Nanobody edits against a HEPN domain-containing protein

The target is a HEPN domain-containing protein from a Nitrospirota bacterium: MSAVTRWAAFAAEDMAMAEAAQGLGLWNQVCLHAQQAAAKSLKAFLAERHRPIPVVHHLAELLALCAEADQDLSRFEDRCYTLDKYLIPLTYPDAVPTGQTDSLPTEKDASEALDIVKELRGALRIH

The starting binder is a nanobody, numbered sequentially along its chain: EVQLVESGGGVVQPGGSLRLSCAASGFTVSSYNMAWYRQAAGIERELIASIRTNGRTNYVDSVKGRFTISRDNSENTMYLQMNSLRAEDTGLYYCARLEVGNPITIYWGQGTLVTVSS

Structure prediction before any mutation:
């Protein structure tokens, strides 16, 4: 299985998980899996173009690399920043971007995250 | 070992009906959140219906009012009743067991093909 196929398959699994979480009302898990699906989709895009794939999970960094190959992707910068708020940094155990302890994403946040990742993945055209 | 085996797919005319079955082994269907996904040609798999352990159901808008997810504990089987079928309902239909966790774990069936042809 090629690197493109592996990253695309992992991204698709995260999308299926995000949709399952949405149906179950697990808004935090929707946002987490949407961010992960976006990251793996961007990595699949880089792999398809034979570019180095960084170990980072931050969408802003991955998008900047993808935009070097397709400048139109830069239009997703703000939306990728939004999704990056759901990345849980290993070095910051209290990193909830809203500033409130125990503040979890809402249904509205989950819907926004799913919309962003679906639009981004459509623009990347990765299977 | 967890196994999910779909059946009941086939060719049907628009406006027709089919009932899909998902026979489970290695677990009790009523003890887990379960779902149906479908995959049209050239499109990624999408969730269309789910049923929680408490019996609450959820459907995407494109199938609401036409499809019904259910389960039968005596046969350890989940069902998808599909009525008023349309050409756009053509695809591979997968049953899935959803486990709450971080991340959520999905156990997939093999899929059953539904073709709605005019």
């Amino acid at each position: 299985m090629s690197a493109v196929t592996r990253w695309a398959a992992f991204a698709a699994e995260d999308m299926a998980m995000a949709e399952a979480a949405q149906g179950l009302g697990l808004w935090n898990q929707v946002c987490l899996h949407a961010q992960q699906a976006a990251a793996k989709s961007l990595k699949a895009f880089l792999a398809e173009r034979h570019r180095p794939i960084p170990v980072v999970h931050h969408l802003a960094e991955l998008l900047a690399l993808c935009a070097e190959a397709d400048q139109d992707l830069s239009r997703f910068e703000d939306r990728c920043y939004t999704l990056d708020k759901y990345l849980i940094p290993l070095t910051y155990p209290d990193a909830v971007p809203t500033g409130q302890t125990d503040s979890l994403p809402t249904e509205k946040d989950a819907s926004e995250a799913l919309d962003i990742v679906k639009e981004l993945r459509g623009a990347l055209r990765i299977h | 070992e967890v196994q999910l085996v779909e059946s009941g797919g086939g060719v049907v005319q628009p406006g027709g009906s089919l009932r899909l079955s998902c026979a489970a082994s290695g677990f009790t269907v009523s003890s887990y959140n379960m779902a149906w996904y479908r995959q049209a040609a050239g499109i990624e798999r999408e969730l269309i219906a789910s049923i929680r352990t408490n019996g609450r159901t959820n459907y995407v808008d494109s199938v609401k009012g036409r499809f019904t997810i259910s389960r039968d504990n005596s046969e350890n089987t989940m069902y998808l009743q599909m009525n008023s079928l349309r050409a756009e309902d053509t695809g591979l239909y997968y049953c899935a067991r959803l486990e709450v966790g971080n991340p959520i774990t999905i156990y997939w069936g093999q899929g059953t093909l539904v073709t709605v042809s005019s």

All structures and binding effects here are computed rather than measured.

Problem 1. The starting binder is the first template. Its CDR3 residue I106 rests against target A16 and M17. Would I106->Q hurt binding?

Solution. Yes, it is predicted to hurt badly, and the template stays. No reliable bound arrangement emerges. A polar amide probably suits this nonpolar stretch of helix poorly, giving up water without finding a hydrogen-bond partner.

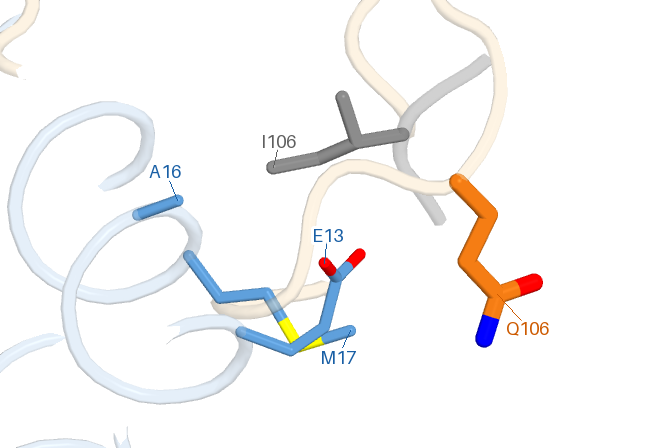
I106->Q laid onto the template's pose, with the old side chain gray, the new one orange and target E13, A16 and M17 blue. Throughout, dashed lines are the polar contacts of just the one model drawn; the text follows the consensus of the predictions, so the two can differ.

Problem 2. In CDR3, N102 grazes target Q29 and L32. How would binding shift with N102->T?

Solution. It is predicted to strengthen, and this variant becomes the template. T102 only brushes target Q29, so the contacts do not explain the gain.

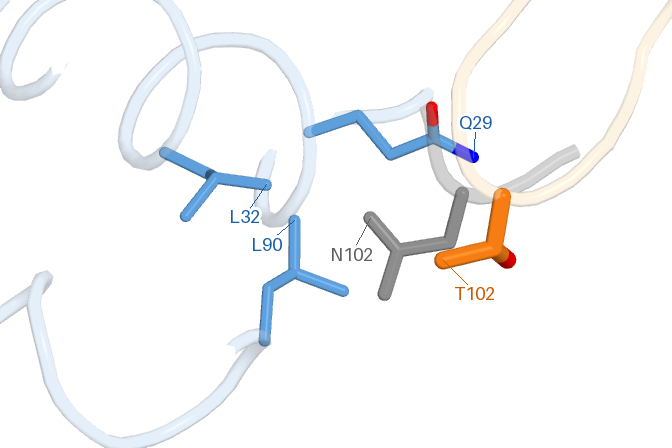
N102->T beside target Q29, L32 and L90.

Problem 3. S50 in CDR2 lightly touches target G23, while L98 in CDR3 lies against target A20 and L24. With S50->R/L98->V, would the binder hold on more firmly?

Solution. No, it is predicted to hold far less firmly, and neither edit is kept. The variant cannot be placed with confidence. Arginine may crowd the end of the target helix, and the shorter valine may lose nonpolar contact, but this round cannot separate the two.

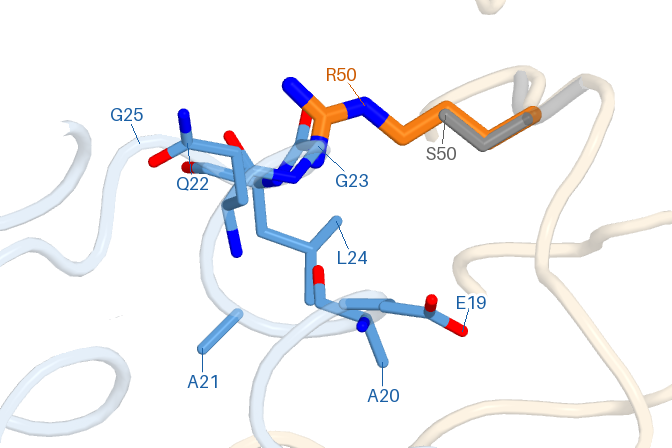
S50->R laid onto the template's pose, with target E19 through G25.

Problem 4. N33 in CDR1 and R52 in CDR2 both lean on target L24, and R52 hydrogen-bonds to the backbone of target G23 and L24. For N33->L/R52->T, in which direction does binding move, if any?

Solution. Steeply downward in the prediction, so the template stands. No dependable pose is found. Arginine is well suited to reaching exposed carbonyls at a helix end, and threonine is probably too short to do so. The leucine may also contribute.

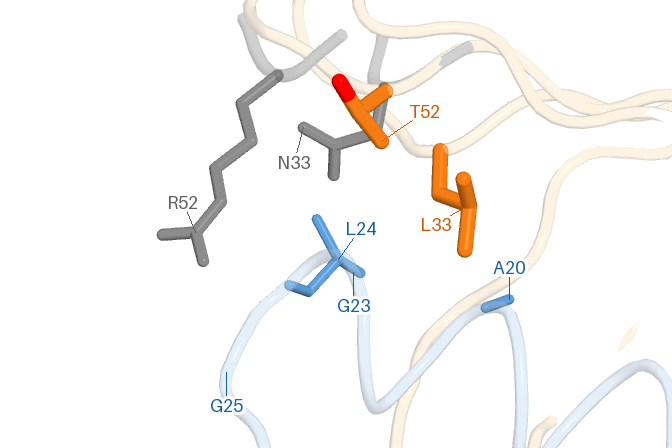
N33->L/R52->T with target A20, G23, L24 and G25.

Problem 5. In CDR2, S50 skims target G23 and N58 sits against it. Suppose S50->K/N58->R is introduced. What happens to binding?

Solution. It is expected to weaken greatly, and the pair is dropped. The binder's placement becomes uncertain. Two long, positive side chains may fit poorly so near the target backbone and the binder's own R52, though neither is tested alone.

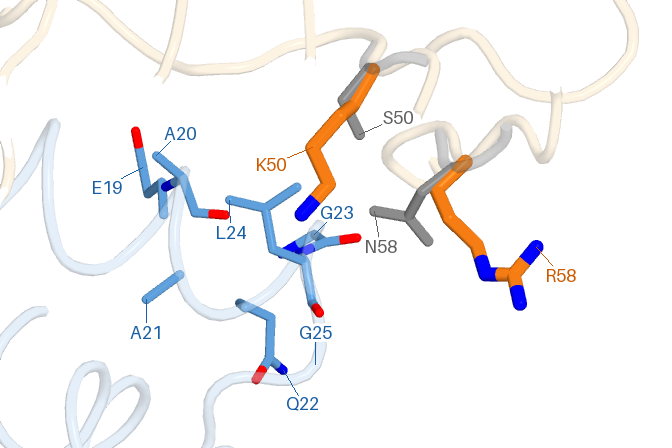
S50->K/N58->R overlaid on the template's pose, with target E19 through G25.

Problem 6. Binder N33 and R52 contact target L24, with R52 also hydrogen-bonding to the backbone there and at target G23. Will the target be bound less tightly after N33->D/R52->S?

Solution. Yes, far less tightly by prediction, so the template is unchanged. There is no trustworthy pose to inspect. Serine probably cannot reach the arginine's partners, and aspartate would put a charge beside a leucine. Both rounds that remove R52 fare badly, which suggests that it matters, but both also change position 33.

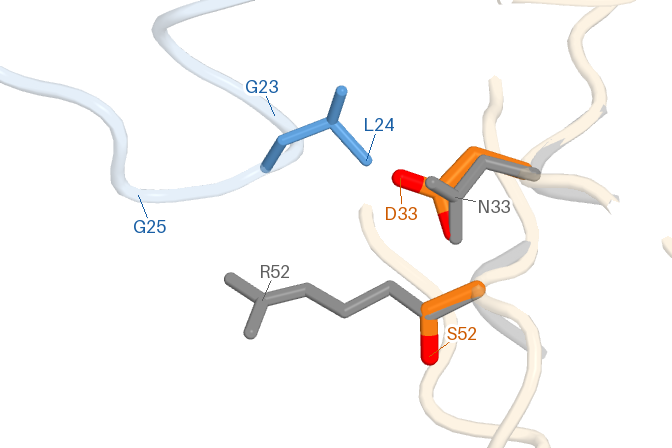
N33->D/R52->S overlaid on the template's pose, with target G23, L24 and G25.

Problem 7. P103 in CDR3 makes glancing contact with target Q29 and H33. Would P103->G hurt how the binder sticks?

Solution. No, it is predicted to help, and G103 joins the template. Its own contacts stay faint, but neighbouring I104 gains a backbone hydrogen bond to target H33 while losing its packing against Q29. Framework L47 gains contact with target A20. Removing the proline ring plausibly lets the loop's backbone settle more favorably.

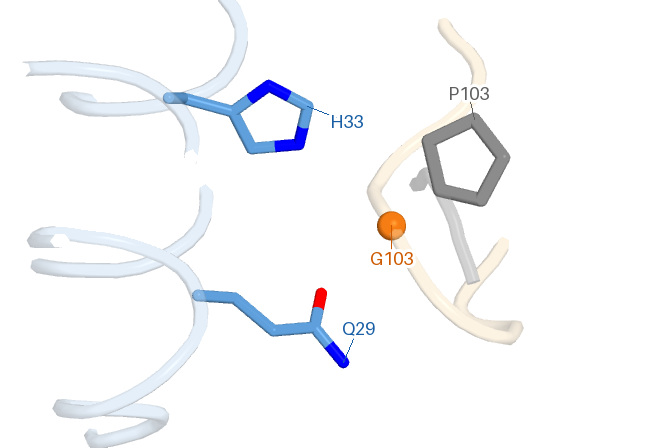
P103->G beside target Q29 and H33.

Problem 8. N58 in CDR2 rests on target G23. How would binding shift if the binder took on N58->T?

Solution. It is not expected to shift appreciably, and the template keeps N58. T58 hydrogen-bonds to the backbone of target G23, apparently an even trade between two small polar side chains.

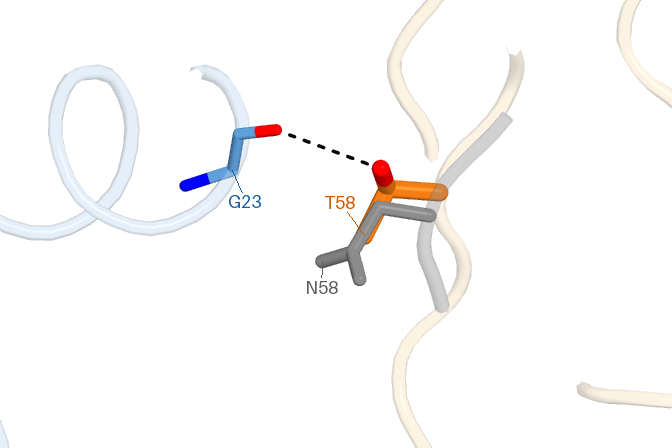
N58->T beside target G23.

Problem 9. Binder N33 lies against target L24, and binder T102 just reaches target Q29 and L32. With N33->P/T102->F, would the binder hold on more firmly?

Solution. Yes, a firmer hold is predicted, and both edits enter the template. P33 keeps the contact with target L24, while F102 settles against target L32 and the loop residue I88. The aromatic ring may cover more nonpolar surface, and proline may suit a leucine neighbour better than an amide does. Neither edit can be credited alone.

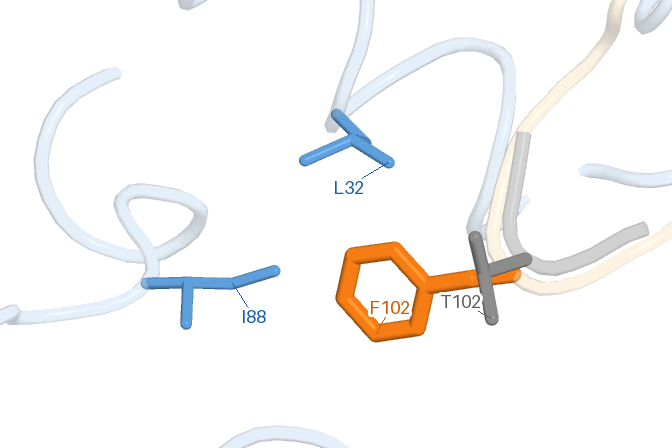
T102->F with target L32 and I88.

Problem 10. L98 in CDR3 nestles against target A20 and L24. For the L98->F variant, what is the direction of any change in binding?

Solution. Downward: computed binding deteriorates sharply, and L98 stays. F98 meets the same two residues, but binder E44, L47 and N58 lose their packing against target A12, A20 and G23, respectively. Such scattered losses suggest that the larger ring shifts the whole binder on the helix.

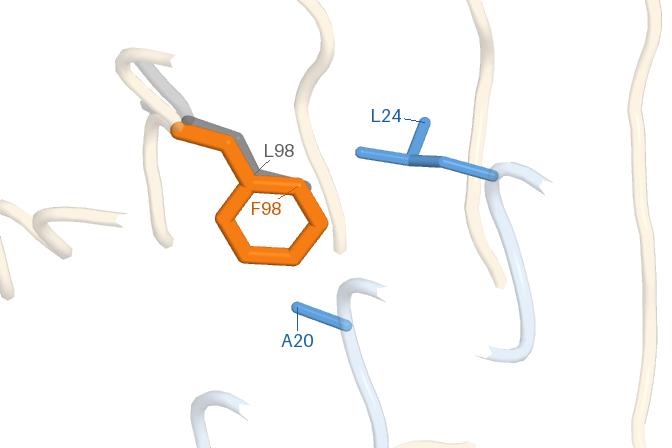
L98->F with target A20 and L24.

Problem 11. Binder L98 contacts target A20 and L24, and binder G103 grazes target Q29, L32 and H33. Suppose L98->F/G103->S is introduced. What happens to binding?

Solution. It is predicted to weaken greatly, and neither edit is carried forward. F98 keeps the leucine's partners, and S103 brushes target Q29 and H33. Binder I104 trades target M17 for A20, while binder E44 and N58 again lose packing. Phenylalanine is the likelier cause, since it does comparable harm alone.

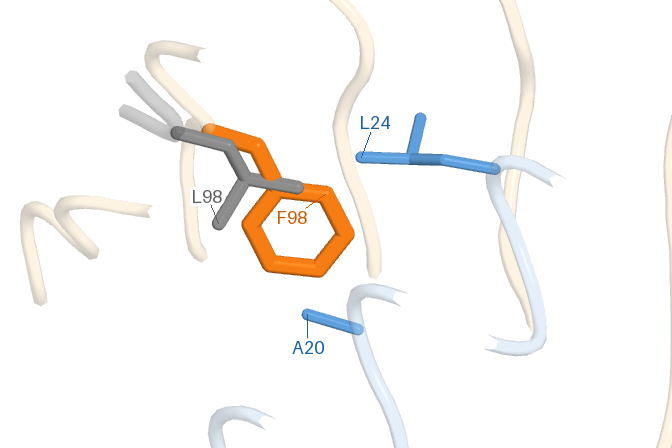
The L98->F edit of this pair, with target A20 and L24.

Problem 12. Binder P33 touches target L24. I104 in CDR3 fits against target M17, A21 and H33, and its backbone hydrogen-bonds to that histidine. Will the target be bound less tightly after P33->L/I104->Q?

Solution. Yes, much less tightly according to the prediction, and the template stands. No convincing pose results. Glutamine would bring a polar group into a largely nonpolar patch between helices, which could explain the loss, although leucine at 33 may share the blame.

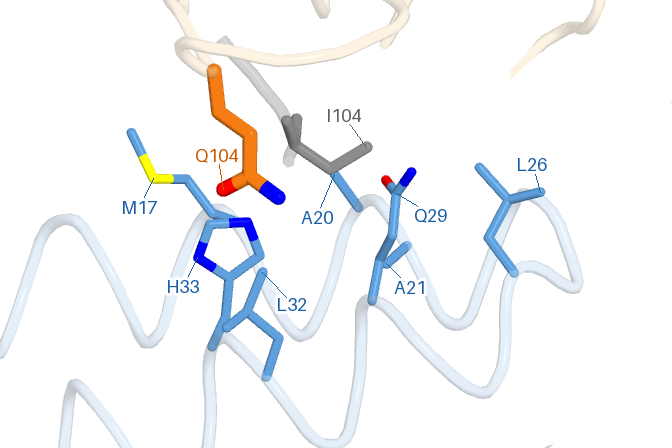
I104->Q laid onto the template's pose, with target residues including M17, A21, Q29 and H33.

Problem 13. Binder I104 sits among target M17, A21 and H33. Would I104->W hurt binding?

Solution. Yes, it is predicted to hurt severely, so I104 remains. The variant has no reliable placement. Tryptophan is hydrophobic but much larger than isoleucine, so this site probably selects for size and shape too.

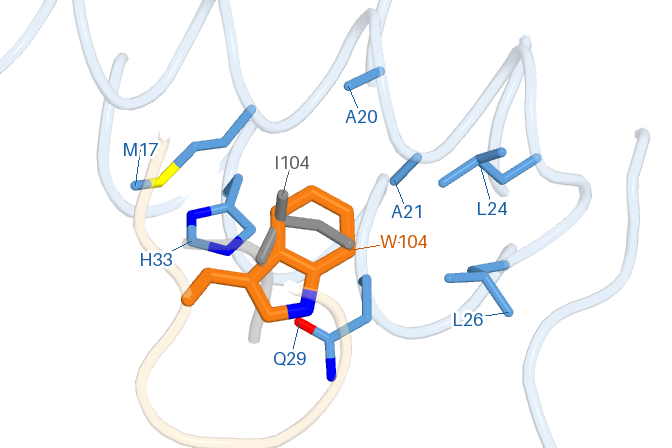
I104->W among target M17, A20, A21, L24, L26, Q29 and H33.

Problem 14. Binder G103 lightly touches target Q29, L32 and H33. How would binding shift with G103->Y?

Solution. Predicted binding hardly shifts, and the template keeps glycine. Y103 lies against target H33, and binder I104 regains contact with target Q29, without a net benefit. Since so large a residue is tolerated, the gain in round 7 probably owes more to losing proline than to glycine's small size.

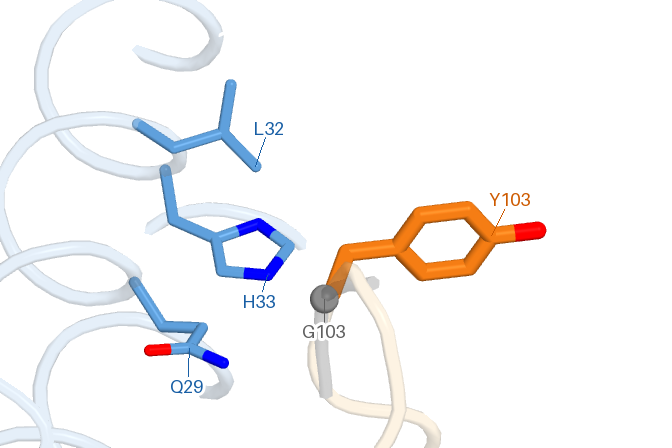
G103->Y with target Q29, L32 and H33.

Problem 15. V100 in CDR3 leans on L26, in a target loop. With V100->L, would the binder hold on more firmly?

Solution. No, a far weaker hold is predicted, and V100 stays. L100 still meets target L26, but binder L98 loses its packing against target L24, as does binder I104 against target H33. The longer side chain may push CDR3 out of its close fit.

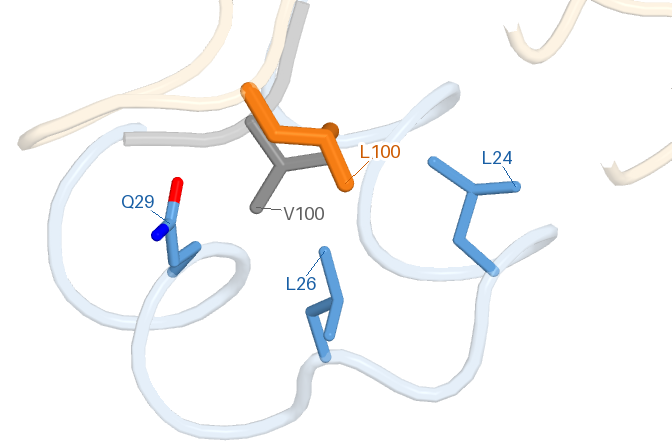
V100->L with target L24, L26 and Q29.

Problem 16. Binder F102 rests against target L32 and I88. For F102->Y, which way does binding move, if at all?

Solution. No clear change is predicted, and F102 is retained. Y102 only skims target Q29, L32 and P93, while binder I104 gains a backbone hydrogen bond to target Q29. That bond may offset the looser packing, or the ring's packing may contribute little in the first place.

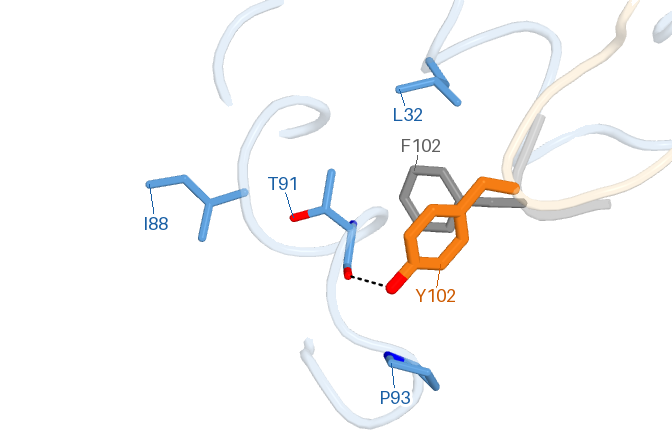
F102->Y with target L32, I88, T91 and P93.

Problem 17. Binder V100 contacts target L26, and binder G103 brushes target Q29, L32 and H33. Suppose V100->W/G103->L is introduced. What happens to binding?

Solution. It is expected to weaken greatly, and the pair is set aside. The bound arrangement is uncertain. Position 103 accepts tyrosine whereas position 100 fares badly even with leucine, so tryptophan's bulk is the likelier cause, though it is not tested alone.

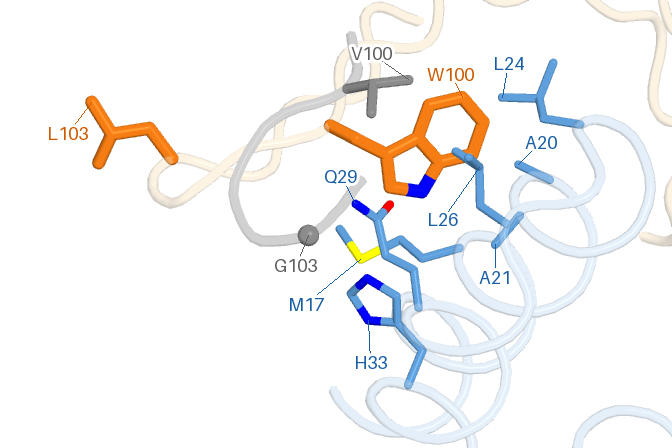
V100->W/G103->L overlaid on the template's pose, with target residues including L24, L26, Q29 and H33.

Problem 18. G101 in CDR3 hydrogen-bonds through its backbone to target Q29. Will the target be bound less tightly after G101->V?

Solution. Yes, far less tightly in the prediction, so glycine stays. V101 makes no consistent contact with the target. Binder F102 also loses its packing against target I88, and binder I104 its hydrogen bond to target H33. Glycine probably permits a backbone turn that branched valine cannot easily adopt.

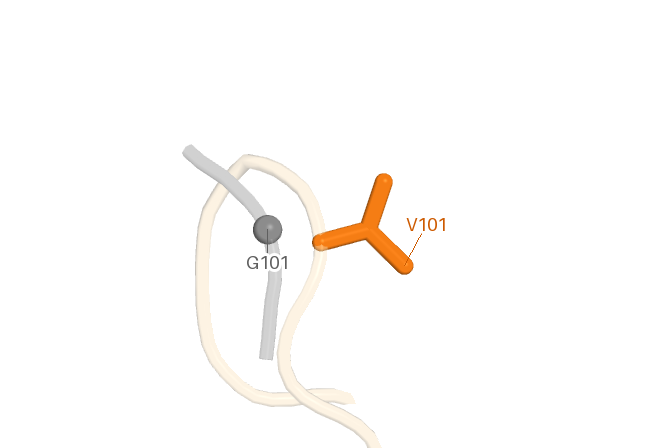
G101->V, with no target residue close enough to be drawn.

The best design overall is the template from round 9, which differs from the start by N33->P/N102->F/P103->G. It is predicted to bind far better than the start, with moderate confidence in the modelled interface.

Its sequence is: EVQLVESGGGVVQPGGSLRLSCAASGFTVSSYPMAWYRQAAGIERELIASIRTNGRTNYVDSVKGRFTISRDNSENTMYLQMNSLRAEDTGLYYCARLEVGFGITIYWGQGTLVTVSS

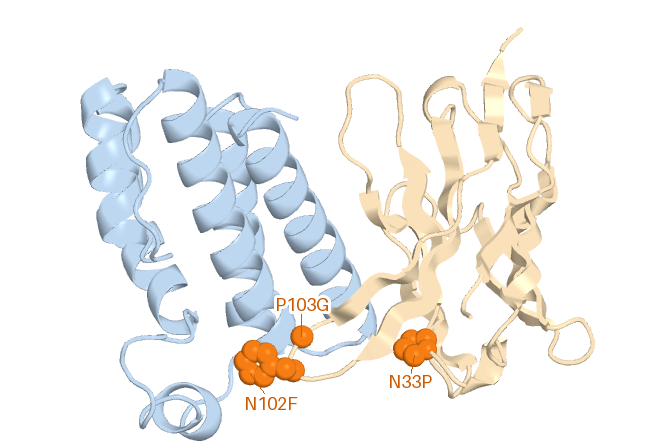
The final complex, with the target pale blue, the binder pale orange and the side chains that differ from the start as orange spheres.

The predictions favor a closely fitted, nonpolar CDR3. Binder L98 covers target A20 and L24, V100 meets target L26, I104 sits among target M17, A21 and H33, and I106 lies on target A16 and M17. These positions appear to need aliphatic side chains of about their present size. Within the loop, the predictions favor glycine at 101, glycine or tyrosine over proline at 103, and phenylalanine or tyrosine at 102 alongside proline at 33.

Around this core, the favored binder keeps R52 hydrogen-bonded to the backbone of target L24 and a small polar residue at 58. Its framework, untested by these edits, adds hydrogen bonds from Y37, L47 and W108 to target A16, E19 and E13, respectively, and a salt bridge from E44 to target R121. The predictions argue against extra bulk at binder positions 98, 100, 101 and 104, and against glutamine at 106. Less certainly, because the evidence comes from paired edits, they also disfavor a polar residue at 104, a short one at 52, and long positive side chains at 50 and 58.